Scientist: The target is a sulfate transporter/antisigma-factor antagonist STAS protein from Leptotrichiaceae, possibly a single domain of it.
Target sequence: MEDRFLYSEADDTIFIKIEGNATMKNSKTLSDLLAKIFKGEKKNLVFEMSACNYLDSTFLGLIAKCALEIKKTWNSTLYIMNASNMVLSGLKQTGIDKFVEKIEDSSLQLKTSELENQDFSDRKEKTLHILEMHKTLMELNEKNKETFQNVVNMIEKDLNK
Starting binder sequence: MRREDVEEIIRRIEEAIDKLPPEDERVLELAILANEFRMALRFNFNFDAEYDEYKDELERLLS

Computed backbone of the complex, before any changes:
Amino acid sequence: MEDRFLYSEADDTIFIKIEGNATMKNSKTLSDLLAKIFKGEKKNLVFEMSACNYLDSTFLGLIAKCALEIKKTWNSTLYIMNASNMVLSGLKQTGIDKFVEKIEDSSLQLKTSELENQDFSDRKEKTLHILEMHKTLMELNEKNKETFQNVVNMIEKDLNK
Amino acid sequence: MRREDVEEIIRRIEEAIDKLPPEDERVLELAILANEFRMALRFNFNFDAEYDEYKDELERLLS
């Protein structure tokens, strides 16, 4: 029921456990952490999603951004661990599934610490985040470009006022 | 919730947008919510979870 992100690091692997609902409301917390991670040394990166109940299009965009960045920066692949059928469907429907590696390991025990929530400082920061996430989805394929073009146009119009 | 319930929510959002001045800040907020409900239909997400996530914001914007 509680929405949170948990962090664990073992040698060359970072695990991020996503619990509850992952949406535009809380995606800044993970986005900020990922920015710090990619400034550091190369690591394996795993999203553990066994407790993820729901994700929206903005959070799907964040997953896509992470998958593209790890390939670009480290020539590596983002791992998605223990994803539900709902999460797998979202990855497939958006085309993200072609950019991630899906794995199962229900026996894994992680020593985790909870990430402190990071709130958007204002409406503009939140709006820019939502814009970036949808533009990232649009980069993946023509169906996504067509699907998200209208909402992106509305956001850009609002930002230019 | 059924598919037609989500379709009704989208319709109500679009009607609310039509009644607002184009400059109203709620126009964009409502459009983003309409986009999320449309994506729930496309991806066949759990409609109850979708509504529960956004219902308070939706009620505030439609009031």
Every complex here is a computer model, and every verdict on binding is a prediction drawn from those models, not a measurement. The starting binder is the first template. Round one is E36->L, in the binder's helix 2. Does it sacrifice binding strength?

Colleague: Yes, a lot of strength is predicted to be sacrificed, so the template keeps E36. In the template, E36's side chain hydrogen-bonds to the target's S57, both to its side chain and to its backbone, while lying against M24 and D56. L36 still touches M24 and D56 but has no hydrogen bond to S57. The likely reason is that leucine, being nonpolar, can't replace those bonds. It does remove a negative charge from beside the target's D56, but that doesn't appear to compensate.

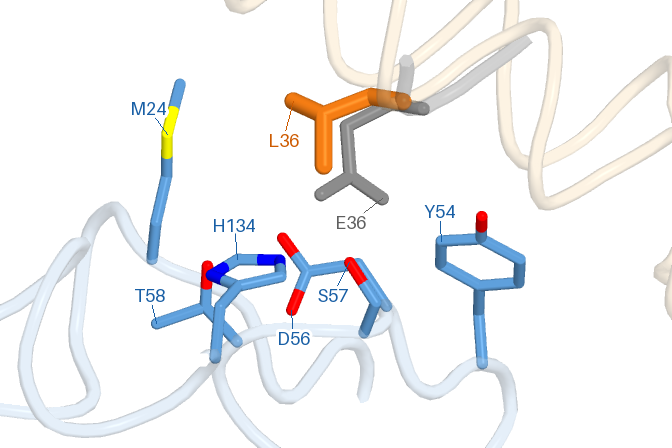
E36->L in close-up, with the old side chain gray, the new one orange and target residues including M24, D56 and S57 blue. Throughout, dashed lines are the polar contacts of just the one model drawn; the text goes by what most predictions agree on, which may be fewer bonds.

Scientist: Same position, but polar this time: E36->H. Is binding to the target tightened or loosened?

Colleague: Loosened, and badly, by the look of the prediction; E36 stays. The model can't place H36 with any confidence, so there are no new contacts to read. What can be said is that E36's well-defined bonds to the target's S57 have no dependable replacement. Histidine is polar, so polarity alone doesn't seem to be enough here.

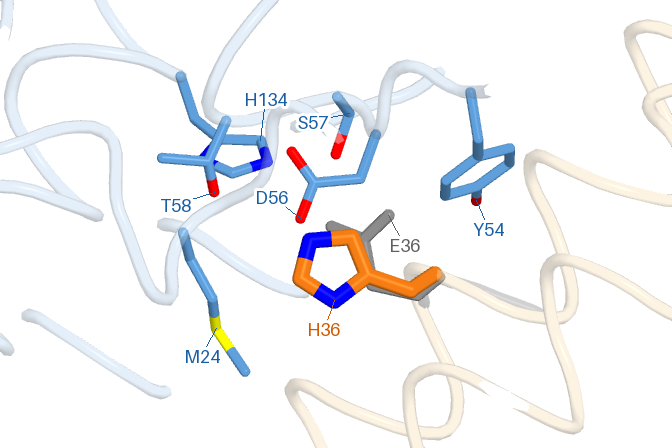
E36->H in close-up, with target residues M24, D56 and S57 among those drawn.

Scientist: Further along helix 2, take F43->W. Is the variant predicted to bind the target more strongly?

Colleague: Yes, it appears to bind more strongly, and W43 enters the template. F43 lies against the target's Q93 and T94. W43 keeps both and also reaches L60 and F148. Tryptophan's larger aromatic surface probably helps, since it covers more of a partly greasy patch. There is a price elsewhere: the binder's N35 loses its hydrogen bond to the target's H134.

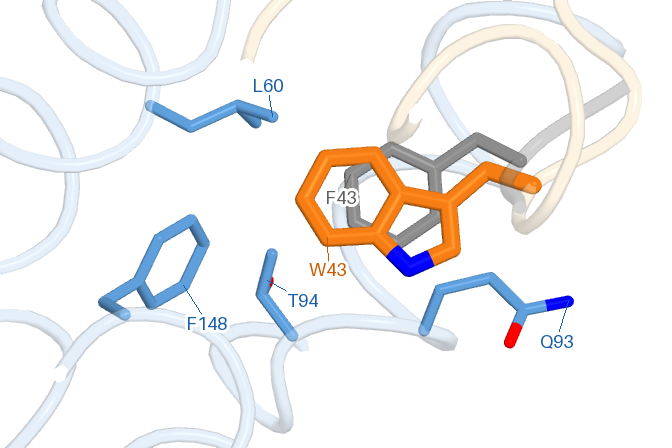
F43->W in close-up, with target residues L60, Q93, T94 and F148.

Scientist: With W43 in place, go to helix 3 and try A49->M. Does it reduce binding to the target?

Colleague: Yes, the models expect reduced binding, so A49 stays. The small A49 sits against the target's Y54. M49 gives up that contact and rests on the neighboring N53 instead. Methionine is much bulkier than alanine, and my inference is that there isn't room for it against Y54.

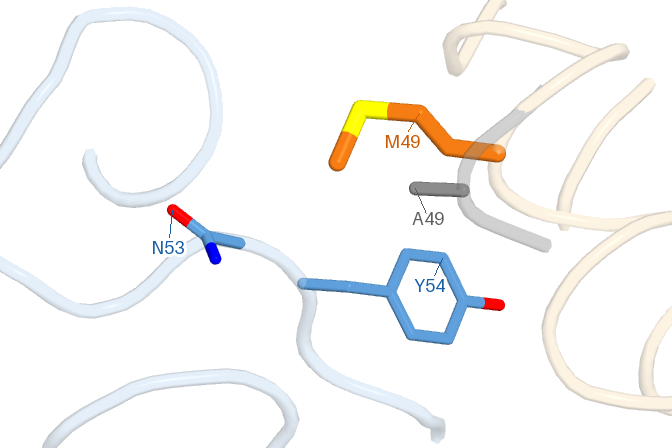
A49->M in close-up, with target residues N53 and Y54.

Scientist: Next door is E50->R, which reverses the charge. Might this variant be expected to bind the target more poorly?

Colleague: Yes, poorer binding is expected, and E50 is kept. The contacts at the site itself don't say why: E50 and R50 both hydrogen-bond to the target's Y54 and pack against it. The changes are elsewhere on the binder, where E36 no longer packs on the target's M24 and M39 no longer packs on T147. Arginine's greater length may disturb the fit, but that is tentative.

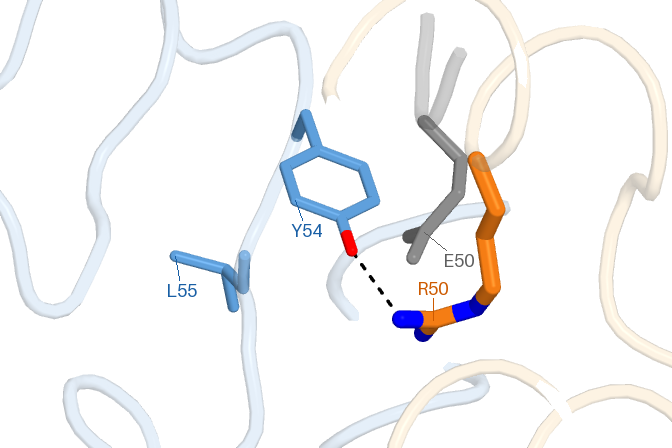
E50->R in close-up, with target residues Y54 and L55.

Scientist: Back near the start of helix 2, L28->H. Is it a stronger binder?

Colleague: No, it's predicted to be a much weaker one, and L28 stays. L28 packs on the target's M154, I155 and D158. H28 picks up hydrogen bonds to T127 and D158 but loses M154. The binder's I32 and N35 gain contacts too, so the contact list looks busier while the prediction is far worse. Presumably this greasy spot favors a nonpolar side chain over a polar one.

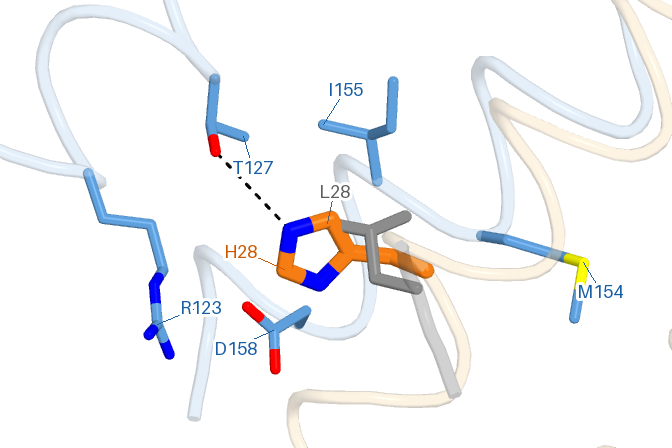
L28->H in close-up, with target residues including T127, M154, I155 and D158.

Scientist: Position 50 again, now with an aromatic: E50->F. Does that sacrifice binding strength?

Colleague: Yes, much of it, according to the prediction, so E50 remains. F50 still packs on the target's Y54 but can't keep E50's hydrogen bond to it. Elsewhere, the binder's R42 ends up near the target's K143, positive beside positive. Either the lost bond or the bulky ring could be to blame, and this round can't separate them.

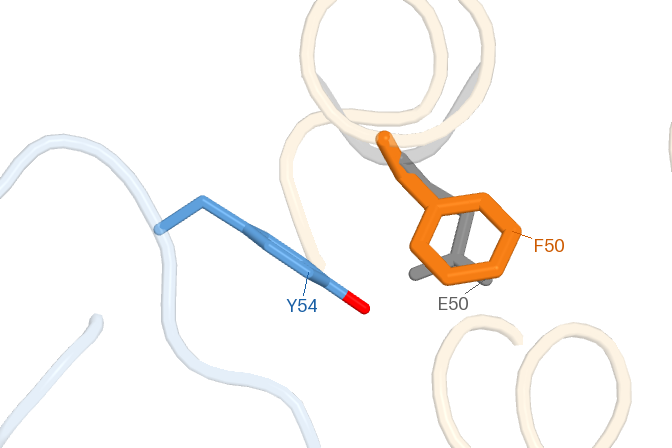
E50->F in close-up, with target residue Y54.

Scientist: At the beginning of helix 2, E25->D keeps the charge and shortens the side chain. Is binding tightened or loosened?

Colleague: Tightened, by the look of the model, and D25 joins W43 in the template. E25 only packs against the target's R123. D25 forms salt bridges with both R123 and K161, and its backbone hydrogen-bonds to R123. It also sits near the target's D158, a like charge, but the two positive partners plausibly outweigh that.

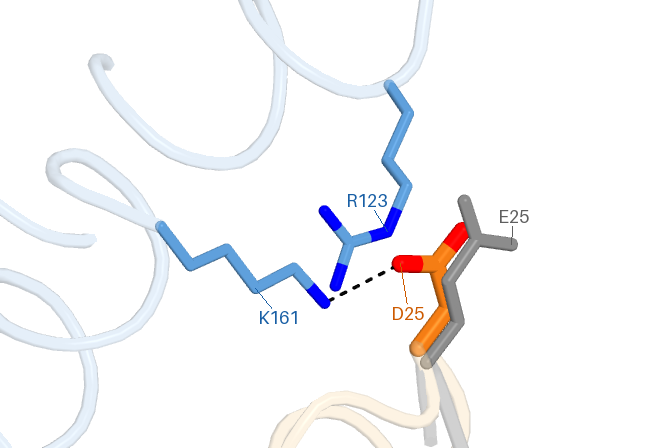
E25->D in close-up, with target residues R123 and K161.

Scientist: In the middle of helix 2, A31->K. Is this variant predicted to bind the target more strongly?

Colleague: No, it appears to bind far more weakly, and A31 stays. Both alanine and lysine touch the target's M154, so the local contact survives. But D25 loses its salt bridge to the target's K161, and E36 no longer packs on M24. A long, charged lysine probably suits the space beside nonpolar M154 badly.

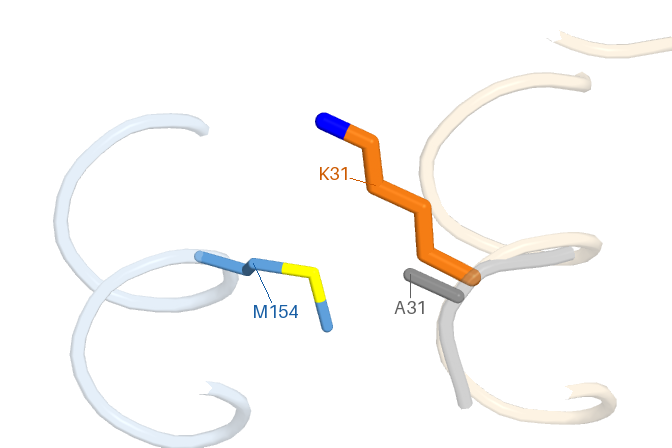
A31->K in close-up, with target residue M154.

Scientist: What about going smaller at position 49, with A49->G? Does it reduce binding to the target?

Colleague: Yes, the predicted reduction is large, so the alanine stays. G49 only grazes the target's Y54, which is reasonable to expect of a residue with no side chain. The binder's N46 moves onto Y54 and N35 bonds to H134, yet D25 loses its salt bridge to K161 and its backbone bond to R123, and M39 leaves T147. With methionine also worse, alanine's size looks about right here.

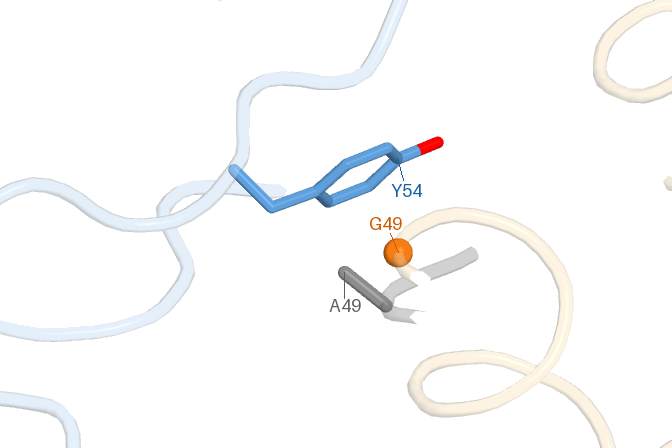
A49->G in close-up, with target residue Y54.

Scientist: In the loop between the helices, N46->D. Might it be expected to bind the target more poorly?

Colleague: No; it should bind better, and D46 goes into the template. The contacts don't explain it, though. N46 has no steady contact with the target, and D46 only brushes M86. The mutation adds a negative charge, but no partner for that charge shows up, so I'd take the result without a mechanism.

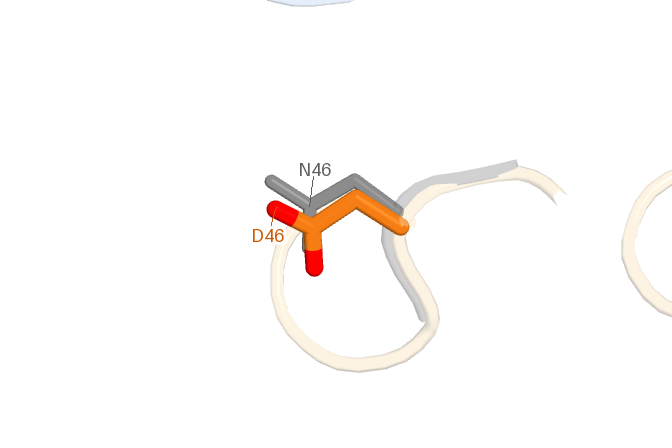
N46->D in close-up, with no target residue near enough to be drawn.

Scientist: The template now has D25, W43 and D46. On that, E50->V: is it a stronger binder?

Colleague: Yes, stronger by the prediction, and V50 is carried forward. V50 loses the hydrogen bond to the target's Y54 but still packs on it. Around it, the binder's N35 bonds to the target's S57, F45 reaches Y54, and E53 packs on K25. So that lost bond isn't essential after all. Valine is smaller than glutamate, arginine or phenylalanine, which suggests that a compact, nonpolar side chain fits best against Y54.

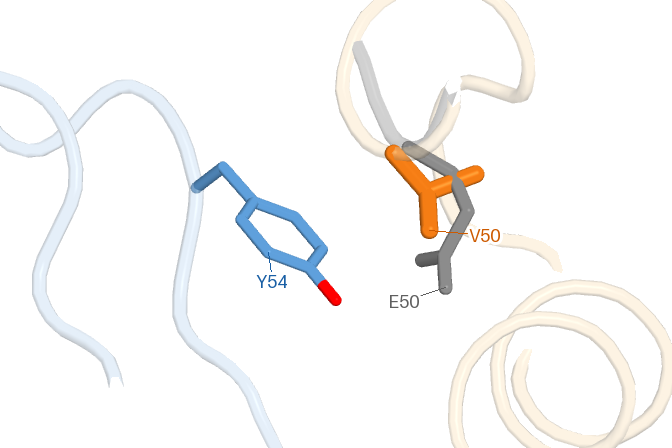
E50->V in close-up, with target residue Y54.

Scientist: One turn further along helix 3, E53->L. Does it sacrifice binding strength?

Colleague: Yes, some strength is predicted to be lost, so E53 stays. E53 makes a salt bridge with the target's K25 and a hydrogen bond to N21, and L53 can make neither. It keeps the backbone bond to K25 and the packing on N21, T23 and Y54, and it takes a negative charge away from the target's D3. Losing the charged partner for K25 is the likeliest cause, though E29's salt bridge to R123 and W43's backbone bond to S89 vanish as well.

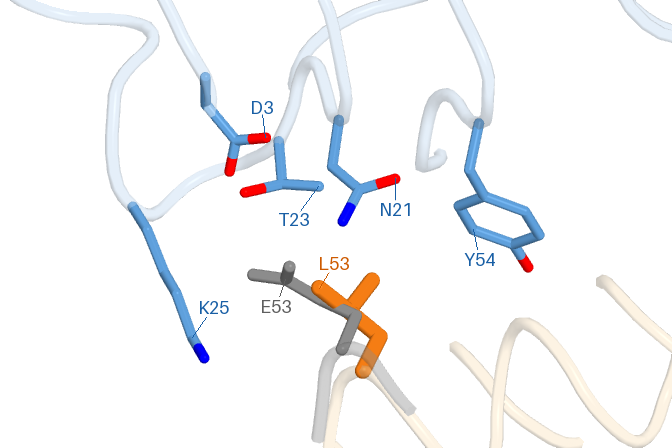
E53->L in close-up, with target residues D3, N21, T23, K25 and Y54.

Scientist: In helix 2, I32->F swaps one greasy side chain for a larger one. Is binding tightened or loosened?

Colleague: Loosened severely, by the look of the prediction; I32 stays. Both side chains pack on the target's M24 and I130, so the direct contacts don't account for it. Elsewhere, E29 loses its salt bridge to R123, N35 its bond to S57, and E36 its packing on M24. Perhaps the bulkier ring forces neighboring residues out of place.

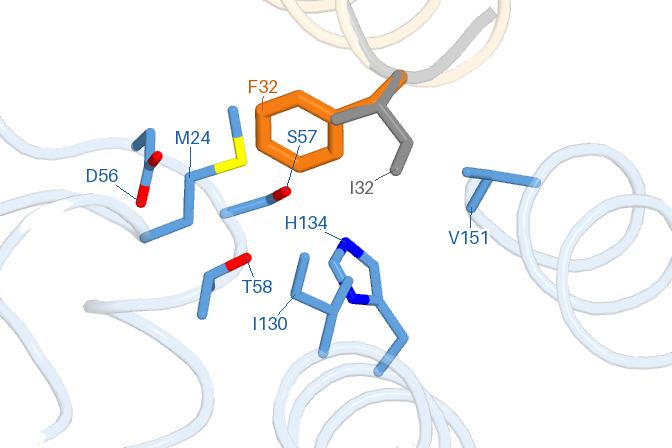
I32->F in close-up, with target residues including M24, S57 and I130.

Scientist: Still in helix 2, R42->K. Is it predicted to bind the target more strongly?

Colleague: No, it appears comparable, so the template keeps R42. In this template R42 only skims the target's T147, and K42 skims T147 and K143. Both are positively charged and neither has a firm hold, which fits a result this flat.

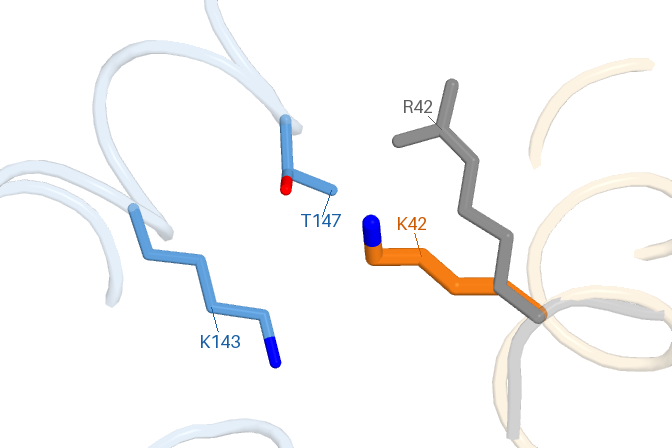
R42->K in close-up, with target residues K143 and T147.

Scientist: Back to position 53 with a polar ring: E53->H. Does it reduce binding to the target?

Colleague: Yes, the prediction is for weaker binding, and E53 is kept. H53 still packs on the target's N21 and Y54, but the side chain's bond to N21, the salt bridge with K25 and the backbone bond to K25 all go. Like leucine, histidine doesn't supply glutamate's negative charge opposite K25. Contacts farther away shift too, including the loss of E29's salt bridge to R123, so the blame can't rest on position 53 alone.

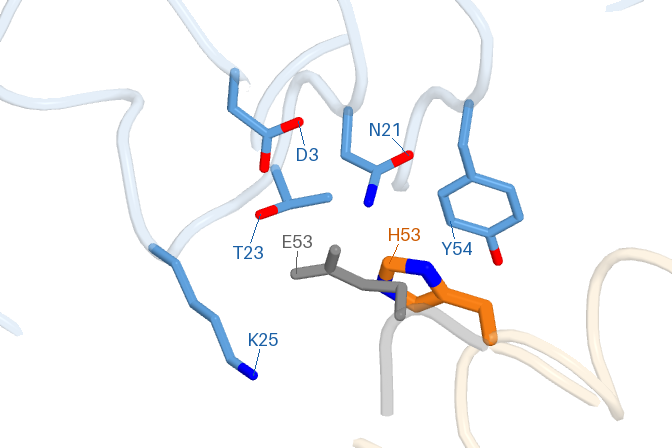
E53->H in close-up, with target residues D3, N21, T23, K25 and Y54.

Scientist: R42->I removes the charge at 42 altogether. Might it be expected to bind the target more poorly?

Colleague: No; binding should be similar, and R42 stays in the template. I42 merely grazes the target's Q93 where R42 grazed T147. With lysine also neutral, position 42 seems to contribute little, probably because nothing there holds the target firmly.

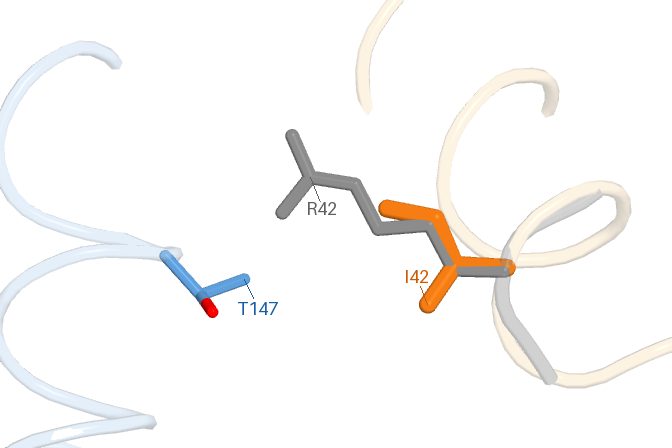
R42->I in close-up, with target residue T147.

Scientist: And V50->Y, back in helix 3. Is that a stronger binder?

Colleague: No, it's predicted to be a much weaker binder, so V50 stays. Y50 packs on the target's Y54 and even gains a side-chain hydrogen bond to the backbone of L55. Meanwhile E29 loses its salt bridge to R123, M39 its contact with T147, and W43 its contact with L60. As with phenylalanine, the large ring is probably too big for this spot.

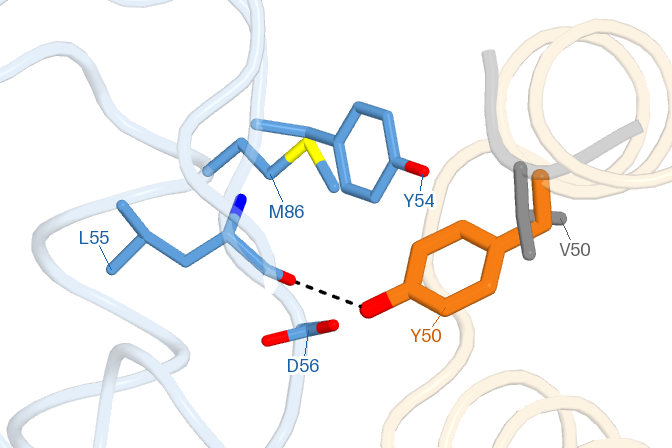
V50->Y in close-up, with target residues Y54, L55, D56 and M86.

Scientist: Which design is best overall, then?

Colleague: The template as it now stands: the starting binder with E25->D + F43->W + N46->D + E50->V. It is predicted to bind far better than the start, and its modeled interface is confident.
Final binder sequence: MRREDVEEIIRRIEEAIDKLPPEDDRVLELAILANEFRMALRWNFDFDAVYDEYKDELERLLS

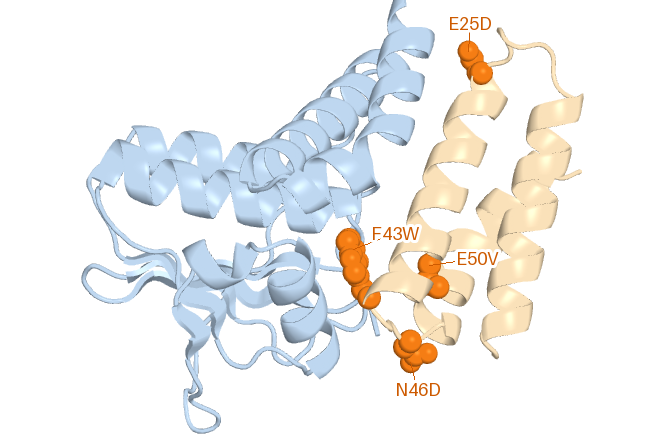
The whole final complex, with the target pale blue, the binder pale orange and the side chains that differ from the start shown as orange spheres.

Scientist: So what does this target want from a binder?

Colleague: The predictions favor a helix 2 that is greasy in the middle and charged where the target offers partners. Position 25 wants a short acid, aspartate, facing the target's R123 and K161. Position 28 wants leucine against M154 and I155, 31 a small alanine, and 32 isoleucine rather than a larger ring. Position 36 wants glutamate for its bonds to S57, and 43 a broad aromatic, tryptophan, across L60, Q93, T94 and F148.

On helix 3, the target's Y54 favors compact neighbors: alanine at 49, with both glycine and methionine worse, and valine at 50, where arginine, phenylalanine and tyrosine all fall short. Position 53 wants glutamate for K25 and N21. Aspartate at 46 is favored without a clear reason, and 42 looks free to vary.

What to avoid is bulk at 32, 49 and 50, a long charged chain at 31, and the loss of the acids at 36 and 53. Don't judge by a contact count either: histidine at 28 and tyrosine at 50 both gain hydrogen bonds, yet are predicted to be much worse.